Editing a nanobody against a phage protein

The target is a phage protein, or possibly one domain of it: MPRPRKVKSAKMQFLHGVWTLDEFAAASPRSVSWWQKNIYNYPEVANFSNWNDKSYHEQWAFDAVKANDWLIKKFVYKQV

The starting nanobody, numbered sequentially along its chain: QVQLVESGGGLVQAGDSLRLSCAASGLTFSENRSGWFRQAPGREREFVASIMRSGRKIYGTDSVKGRFAISRDNAKNTMYLQMNSLKPEDTAVYYCAALERTLTGNYLVYWGQGTQVTVSS

Co-folded model of the target and the binder:
């Protein structure tokens, strides 16, 4: 017999702390693979992430609050 | 005061090579991440290549990888972009950029004024 599908609400409780690239992308209108290709276009992201010092082997890490603010400026207000 | 000055752009034919230079004052390339960006008309500025403090190099797209080479001369505080096998698609204004960490721990991004590269078919 089939199991009911698990439904998860949005992760509003994580608008603080550290975001992964998956979480950063989910808060934006772009995919993870779009960000993997294009995040280097935006050196200002260094102010809320490990952009400046990240090696290929490291996971992306973002300050969730500052990252959310930047995404709003970029995609809603088009200020960055 | 930080100043970045690009040079070496121009009009060339497809298949030609160019070398861009970026001379810095008020900022030391060996102590800061720096790189090259380009912007074609009607498009967003895009990442071309960067060189880390360690000297490690990162390239933006597969189309420039193997054709472009970034380098740095720490004694001259100058960064270079060697562009080989140029294509019309490489036509853009090329900008150098560098990040400087402020006393508060934030980064400032400094941009040069840009140098035009035009590749005719």
């Amino acid at each position: 017999m089939p199991r009911p599908r698990k439904v998860k609400s949005a992760k509003m409780q994580f608008l603080h702390g550290v975001w992964t690239l998956d979480e950063f992308a989910a808060a934006s209108p772009r995919s993870v693979s779009w960000w993997q290709k294009n995040i280097y276009n935006y050196p200002e992201v260094a102010n809320f992430s490990n952009w400046n010092d990240k090696s290929y082997h490291e996971q992306w890490a973002f300050d969730a609050v500052k990252a959310n603010d930047w995404l709003i400026k970029k995609f809603v207000y088009k200020q960055v | 005061q930080v100043q970045l000055v690009e040079s070496g752009g121009g009009l060339v034919q497809a298949g030609d090579s160019l070398r861009l230079s970026c001379a810095a004052s008020g900022l030391t390339f060996s102590e800061n991440r720096s790189g090259w960006f380009r912007q074609a008309p009607g498009r967003e500025r895009e990442f071309v290549a960067s060189i880390m403090r360690s000297g490690r190099k990162i390239y933006g797209t597969d189309s420039v990888k193997g054709r472009f080479a970034i380098s740095r001369d720490n004694a001259k505080n100058t960064m270079y972009l060697q562009m080989n096998s140029l294509k019309p698609e490489d036509t853009a204004v090329y900008y150098c950029a560098a990040l400087e960490r402020t006393l508060t721990g934030n980064y400032l991004v400094y941009w040069g004024q840009g140098t035009q590269v035009t590749v005719s078919s």

Every structure and binding outcome here is computed rather than measured.

Q: What's the predicted binding verdict on Y107L?

A: Unfavorable: weaker binding. In the binder's CDR3, Tyr107 rests against target Ala46, Asn47 and Asn52, and its backbone hydrogen-bonds to Asn47. With leucine, the nanobody cannot be placed reliably, which suggests that the broad ring helps seat it. The starting design remains the template, the best so far, on which each step builds.

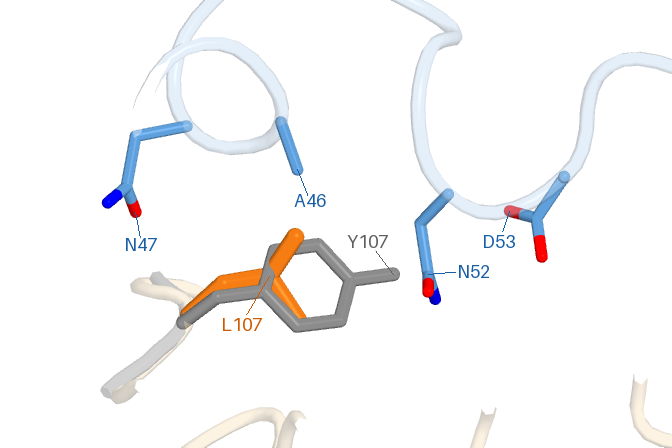
Y107L, with the old side chain gray, the new one orange, and target Ala46, Asn47, Asn52 and Asp53 blue. These views use one predicted model apiece and draw its polar contacts as dashes; the description keeps to bonds found in a majority of the models.

Q: What's the modelled effect of R33W on binding?

A: Positive. In CDR1, Arg33 touches target Trp51 and Asn52 and hydrogen-bonds to the Trp51 backbone. Tryptophan keeps only the packing against Trp51. Elsewhere, binder Ile58 meets target Tyr40, while binder Glu44 loses its hydrogen bond to target Tyr42 and binder Met52 leaves target Asp53. Contact between aromatic rings may outweigh these losses. R33W joins the template.

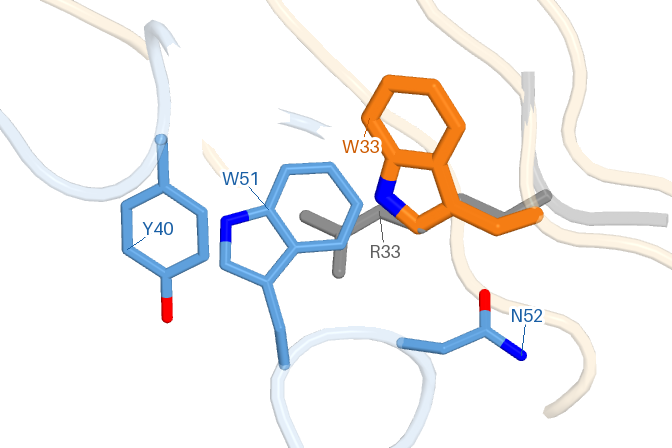
R33W with target Tyr40, Trp51 and Asn52.

Q: True or false: R56L/I58A/L99V weakens predicted binding.

A: True, greatly. The nanobody adopts a different pose. Its CDR2 positions 56 and 58 leave target Tyr56 and Tyr40 for Asn52, and CDR3 position 99 moves from target Ala46 and Asn52 to Pro43 and Glu44. No single edit can be blamed.

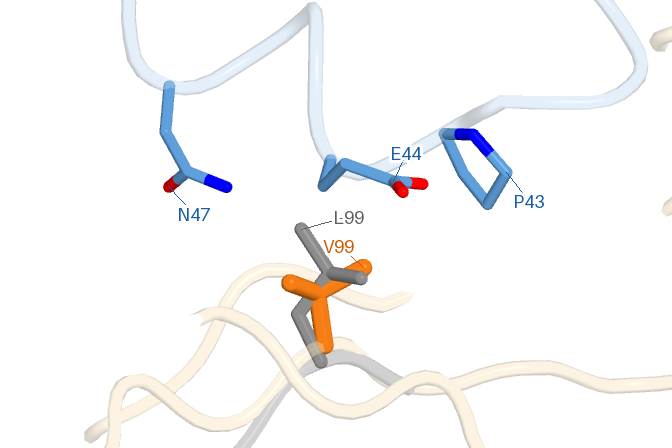
L99V with target Pro43, Glu44 and Asn47, the old binder laid onto the new pose.

Q: What's the computed verdict on N106D?

A: Indifferent: no real change, so the template stands. Asn106 in CDR3 only grazes target Asn47 and Lys66, and aspartate grazes just Asn47. The position seems too peripheral for a negative charge to help.

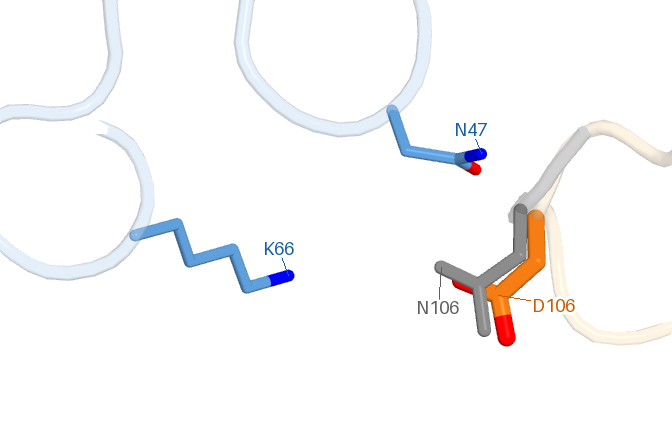
N106D with target Asn47 and Lys66.

Q: What's the expected effect of L99S on binding?

A: Strongly negative. Binder Leu99 sits against target Ala46 and Asn52. Serine instead hydrogen-bonds to Asn52, while binder Tyr107 loses its own bond to that residue. A small polar group apparently cannot replace leucine's nonpolar bulk.

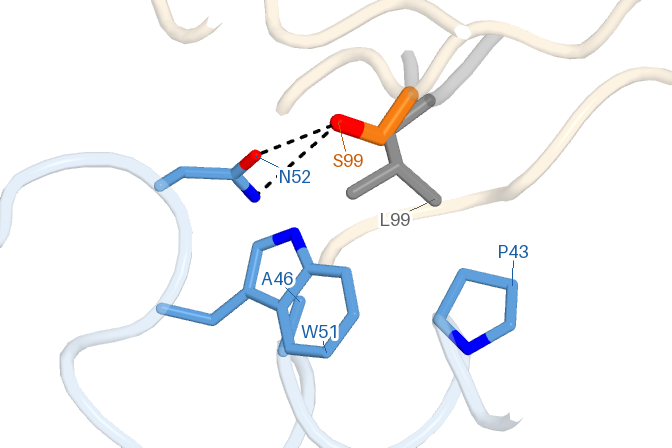
L99S with target Pro43, Ala46, Trp51 and Asn52.

Q: True or false: Y107H makes the nanobody a weaker predicted binder.

A: True, it becomes weaker. Histidine preserves tyrosine's contacts with target Ala46, Asn47 and Asn52, and even adds a hydrogen bond to the Ala46 backbone. The contacts do not explain the decline.

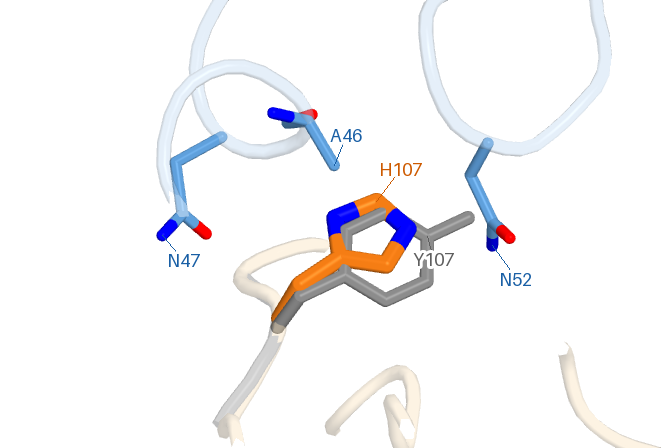
Y107H with target Ala46, Asn47 and Asn52.

Q: What's the binding verdict on W33L?

A: Unfavorable: much weaker predicted binding. Leucine still meets target Trp51 and also reaches Asn52, but binder Leu99 loses its hold on Asn52. A branched aliphatic side chain probably matches target Trp51 less well than a wide, flat ring.

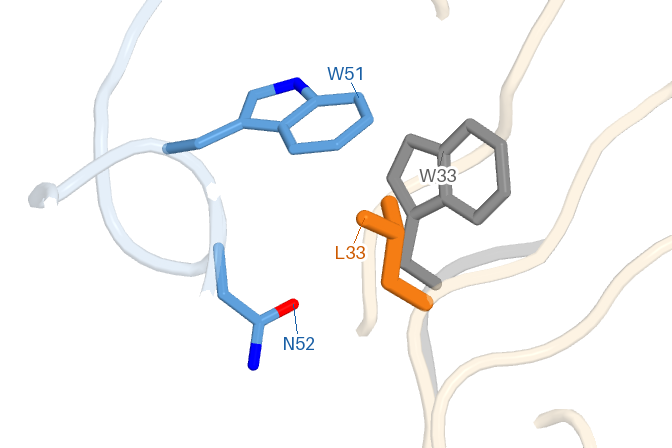
W33L with target Trp51 and Asn52.

Q: What's the computed effect of N106R?

A: Neutral, and the template keeps asparagine. Arginine replaces glancing contacts with target Asn47 and Lys66 with a positive charge near that lysine. These flexible side chains may have room to ease any repulsion.

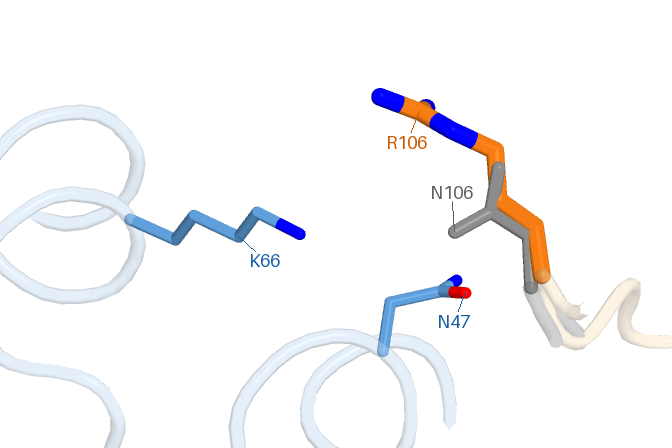
N106R with target Asn47 and Lys66.

Q: True or false: L99Y is expected to weaken binding.

A: True, by a wide margin. Leucine fits against target Ala46 and Asn52, whereas tyrosine yields no dependable model of the complex. Its rigid ring may be too large for the space.

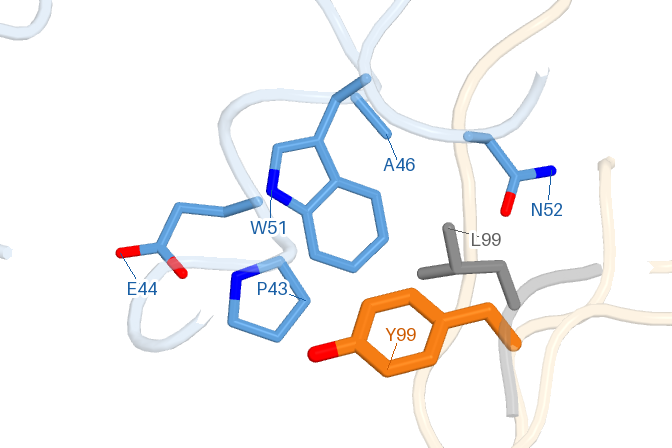
L99Y with target Pro43, Glu44, Ala46, Trp51 and Asn52.

Q: What's the modelled verdict on R56K/L99F/Y107L?

A: Unfavorable: far weaker binding. The original residues touch target Tyr56, Ala46, Asn47 and Asn52, but the variant's placement is uncertain. Y107L already hurts alone, and phenylalanine may crowd position 99, though their shares cannot be separated.

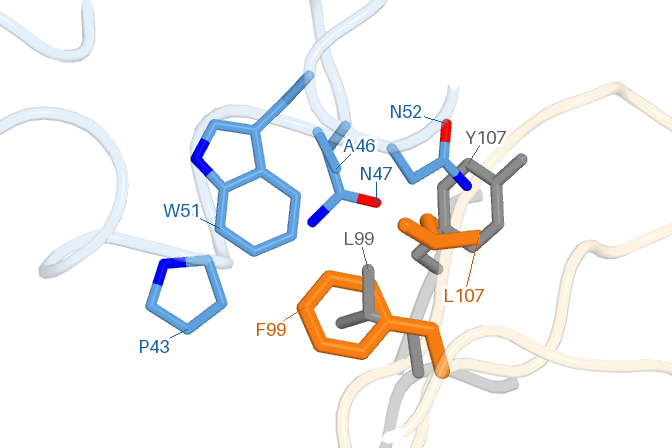
Y107L and L99F with target Pro43, Ala46, Asn47, Trp51 and Asn52.

Q: What's the predicted effect of W33R/M52R/E100R on binding?

A: Negative. Binder Arg33 hydrogen-bonds to the target backbone at Trp51 and Asn52. In CDR2, Arg52 bonds to it at Asn52 and Lys54 and touches target Asp53, where methionine only skims the surface. CDR3 position 100 stays unengaged. Binder Glu44 regains its bond to target Tyr42, but binder Arg56 and Ile58 lose target Tyr56 and Tyr40. The added hydrogen bonds seem not to repay the lost tryptophan and packing.

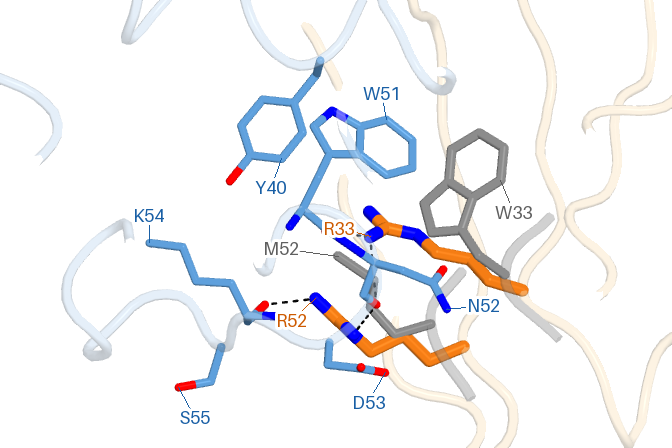
W33R and M52R with target Tyr40, Trp51, Asn52, Asp53 and Lys54.

Q: True or false: I58F/Y107L/V109R lowers computed affinity.

A: True, sharply. In the template, Ile58 lies against target Tyr40, Tyr107 against target Ala46 and Asn52, and CDR3's Val109 against target Pro43. The variant finds no convincing pose. Placing a charge beside the nonpolar proline could add to the cost of Y107L, but that edit is not tested alone.

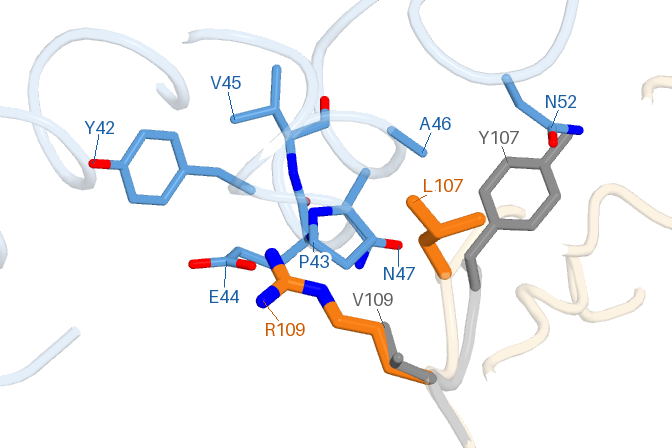
Y107L and V109R with target Pro43, Ala46, Asn47 and Asn52, the variant laid onto the earlier design's pose.

Q: What's the expected binding verdict on W33V?

A: Unfavorable: much weaker binding. Like leucine, valine touches target Asn52 as well as Trp51, while binder Leu99 loses contact with Asn52. The repetition supports the idea that position 33 needs a large side chain.

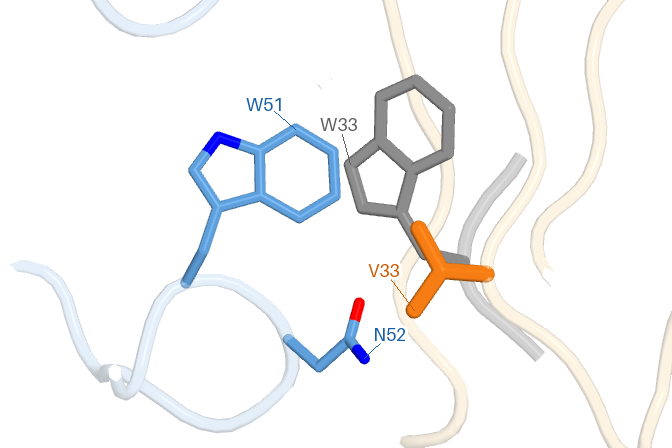
W33V with target Trp51 and Asn52.

Q: What's the modelled effect of R53E?

A: Positive. Arg53 in CDR2 brushes target Asp53, while glutamate makes no lasting contact. Binder Trp33 now reaches target Asn52 and binder Glu44 hydrogen-bonds to target Tyr42, although binder Arg56 leaves target Tyr56. Local charge pairing would favor arginine, so the benefit is probably indirect. R53E joins R33W in the template.

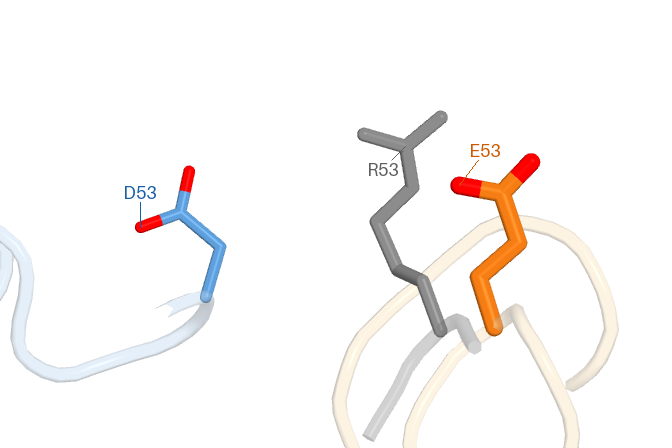
R53E with target Asp53.

Q: True or false: W33N/R56L/Y107L weakens predicted binding.

A: True, severely. The edits remove the rings facing target Trp51, Ala46 and Asn52, along with binder Arg56, which in this template touches target Ser55 and bonds to the Lys54 backbone. No reliable pose emerges, plausibly because both aromatic supports are gone.

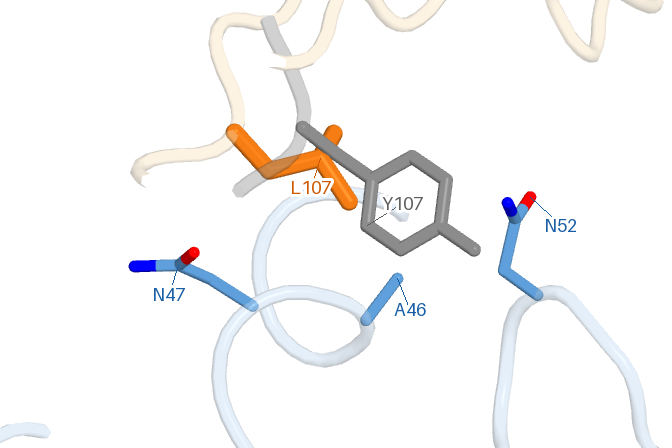
Y107L with target Ala46, Asn47 and Asn52.

Q: What's the computed verdict on R101K?

A: Unfavorable: weaker binding. Neither side chain at this CDR3 position engages the target consistently, and the charge is unchanged. Binder Leu99 gains contact with target Pro43, which leaves the loss unexplained.

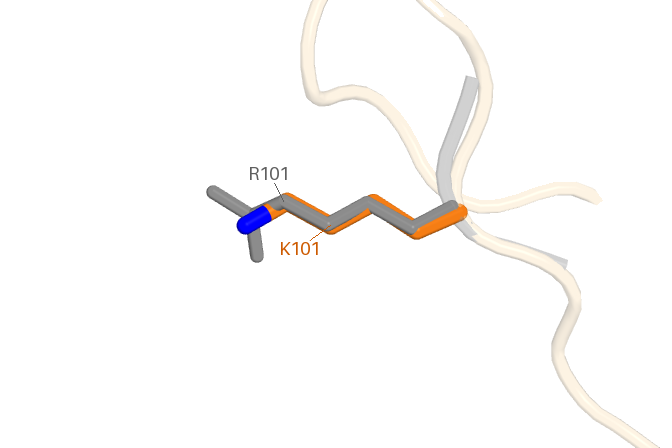
R101K, with no target residue near enough to draw.

Q: What's the expected effect of I58G on binding?

A: Strongly negative. Glycine has no side chain to take isoleucine's place against target Tyr40. Binder Arg56 also loses its bond to the target's Lys54 backbone, though binder Leu99 gains target Pro43. Uncovering the tyrosine and loosening CDR2 may both contribute.

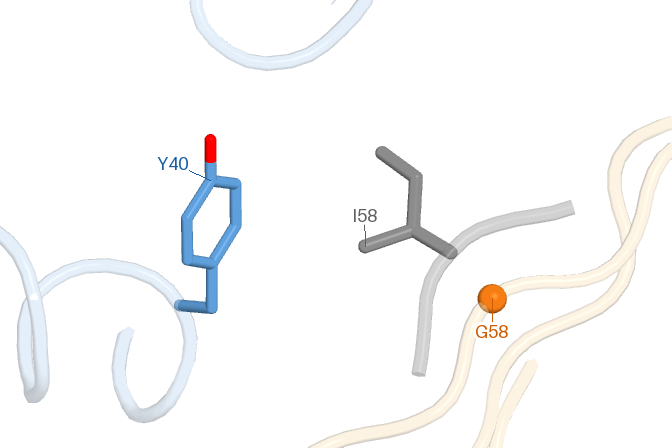
I58G with target Tyr40.

Q: True or false: M52K/I58R/T104S makes the nanobody a weaker predicted binder.

A: False, it becomes stronger. Where binder Met52 only skims target Asn52 and Lys54, lysine hydrogen-bonds to the Asn52 backbone. Binder Arg58 keeps the contact with target Tyr40, and CDR3 position 104 stays unengaged. Binder Trp33 and Leu99 both gain target Pro43, while binder Arg56 loses its bond to target Lys54. The new bond and added packing may explain the gain, but no edit is isolated. All three enter the template.

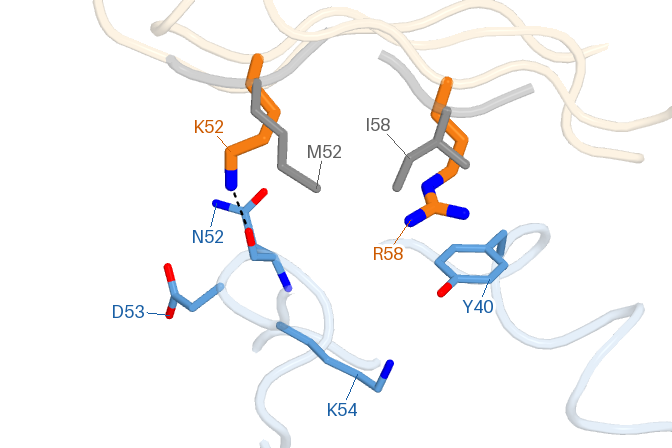
M52K and I58R with target Tyr40, Asn52, Asp53 and Lys54.

Q: What's the modelled binding verdict on L99E?

A: Unfavorable: far weaker binding. Binder Leu99 nestles among target Pro43, Trp51 and Asn52, whereas glutamate makes only faint contact with these and Ala46. A carboxylate is probably costly to bury in such largely nonpolar surroundings.

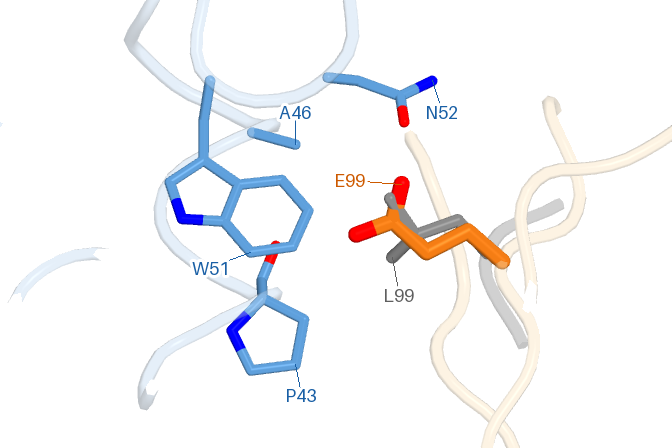
L99E with target Pro43, Ala46, Trp51 and Asn52.

The best design overall carries R33W/M52K/R53E/I58R/T104S and is predicted to bind far better than the start, in a confidently modelled pose: QVQLVESGGGLVQAGDSLRLSCAASGLTFSENWSGWFRQAPGREREFVASIKESGRKRYGTDSVKGRFAISRDNAKNTMYLQMNSLKPEDTAVYYCAALERTLSGNYLVYWGQGTQVTVSS

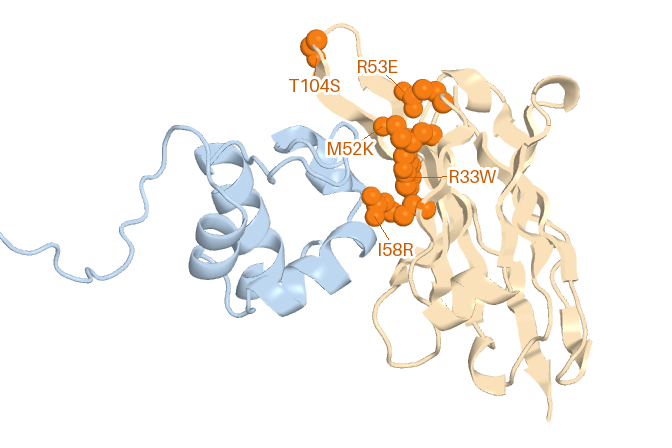
The final complex, with the target pale blue, the binder pale orange and side chains that differ from the start as orange spheres.

Q: What does this target want from a binder?

A: The predictions favor close packing around target Pro43, Ala46, Trp51 and Asn52. On the binder, that means a large aromatic tryptophan at 33, a medium-sized nonpolar leucine at 99 and a tyrosine at 107 that both packs and hydrogen-bonds. They also favor a side chain at 58 that covers target Tyr40, as isoleucine and arginine do. Glutamate is preferred to arginine at binder position 53, while lysine at 52 is supported only in combination.

The framework contributes too, although no step tests it. Binder Phe37 and Trp111 join CDR3's Val109 against target Pro43, and binder Phe47 meets target Tyr40 and Asn41. Binder Glu44 hydrogen-bonds to target Tyr42 and forms a salt bridge with target Lys74.

The predictions argue against shrinking binder positions 33 or 107, putting glycine at 58, or giving 99 a small polar, charged or aromatic side chain. They favor adding hydrogen bonds only where the packing of these central residues is preserved.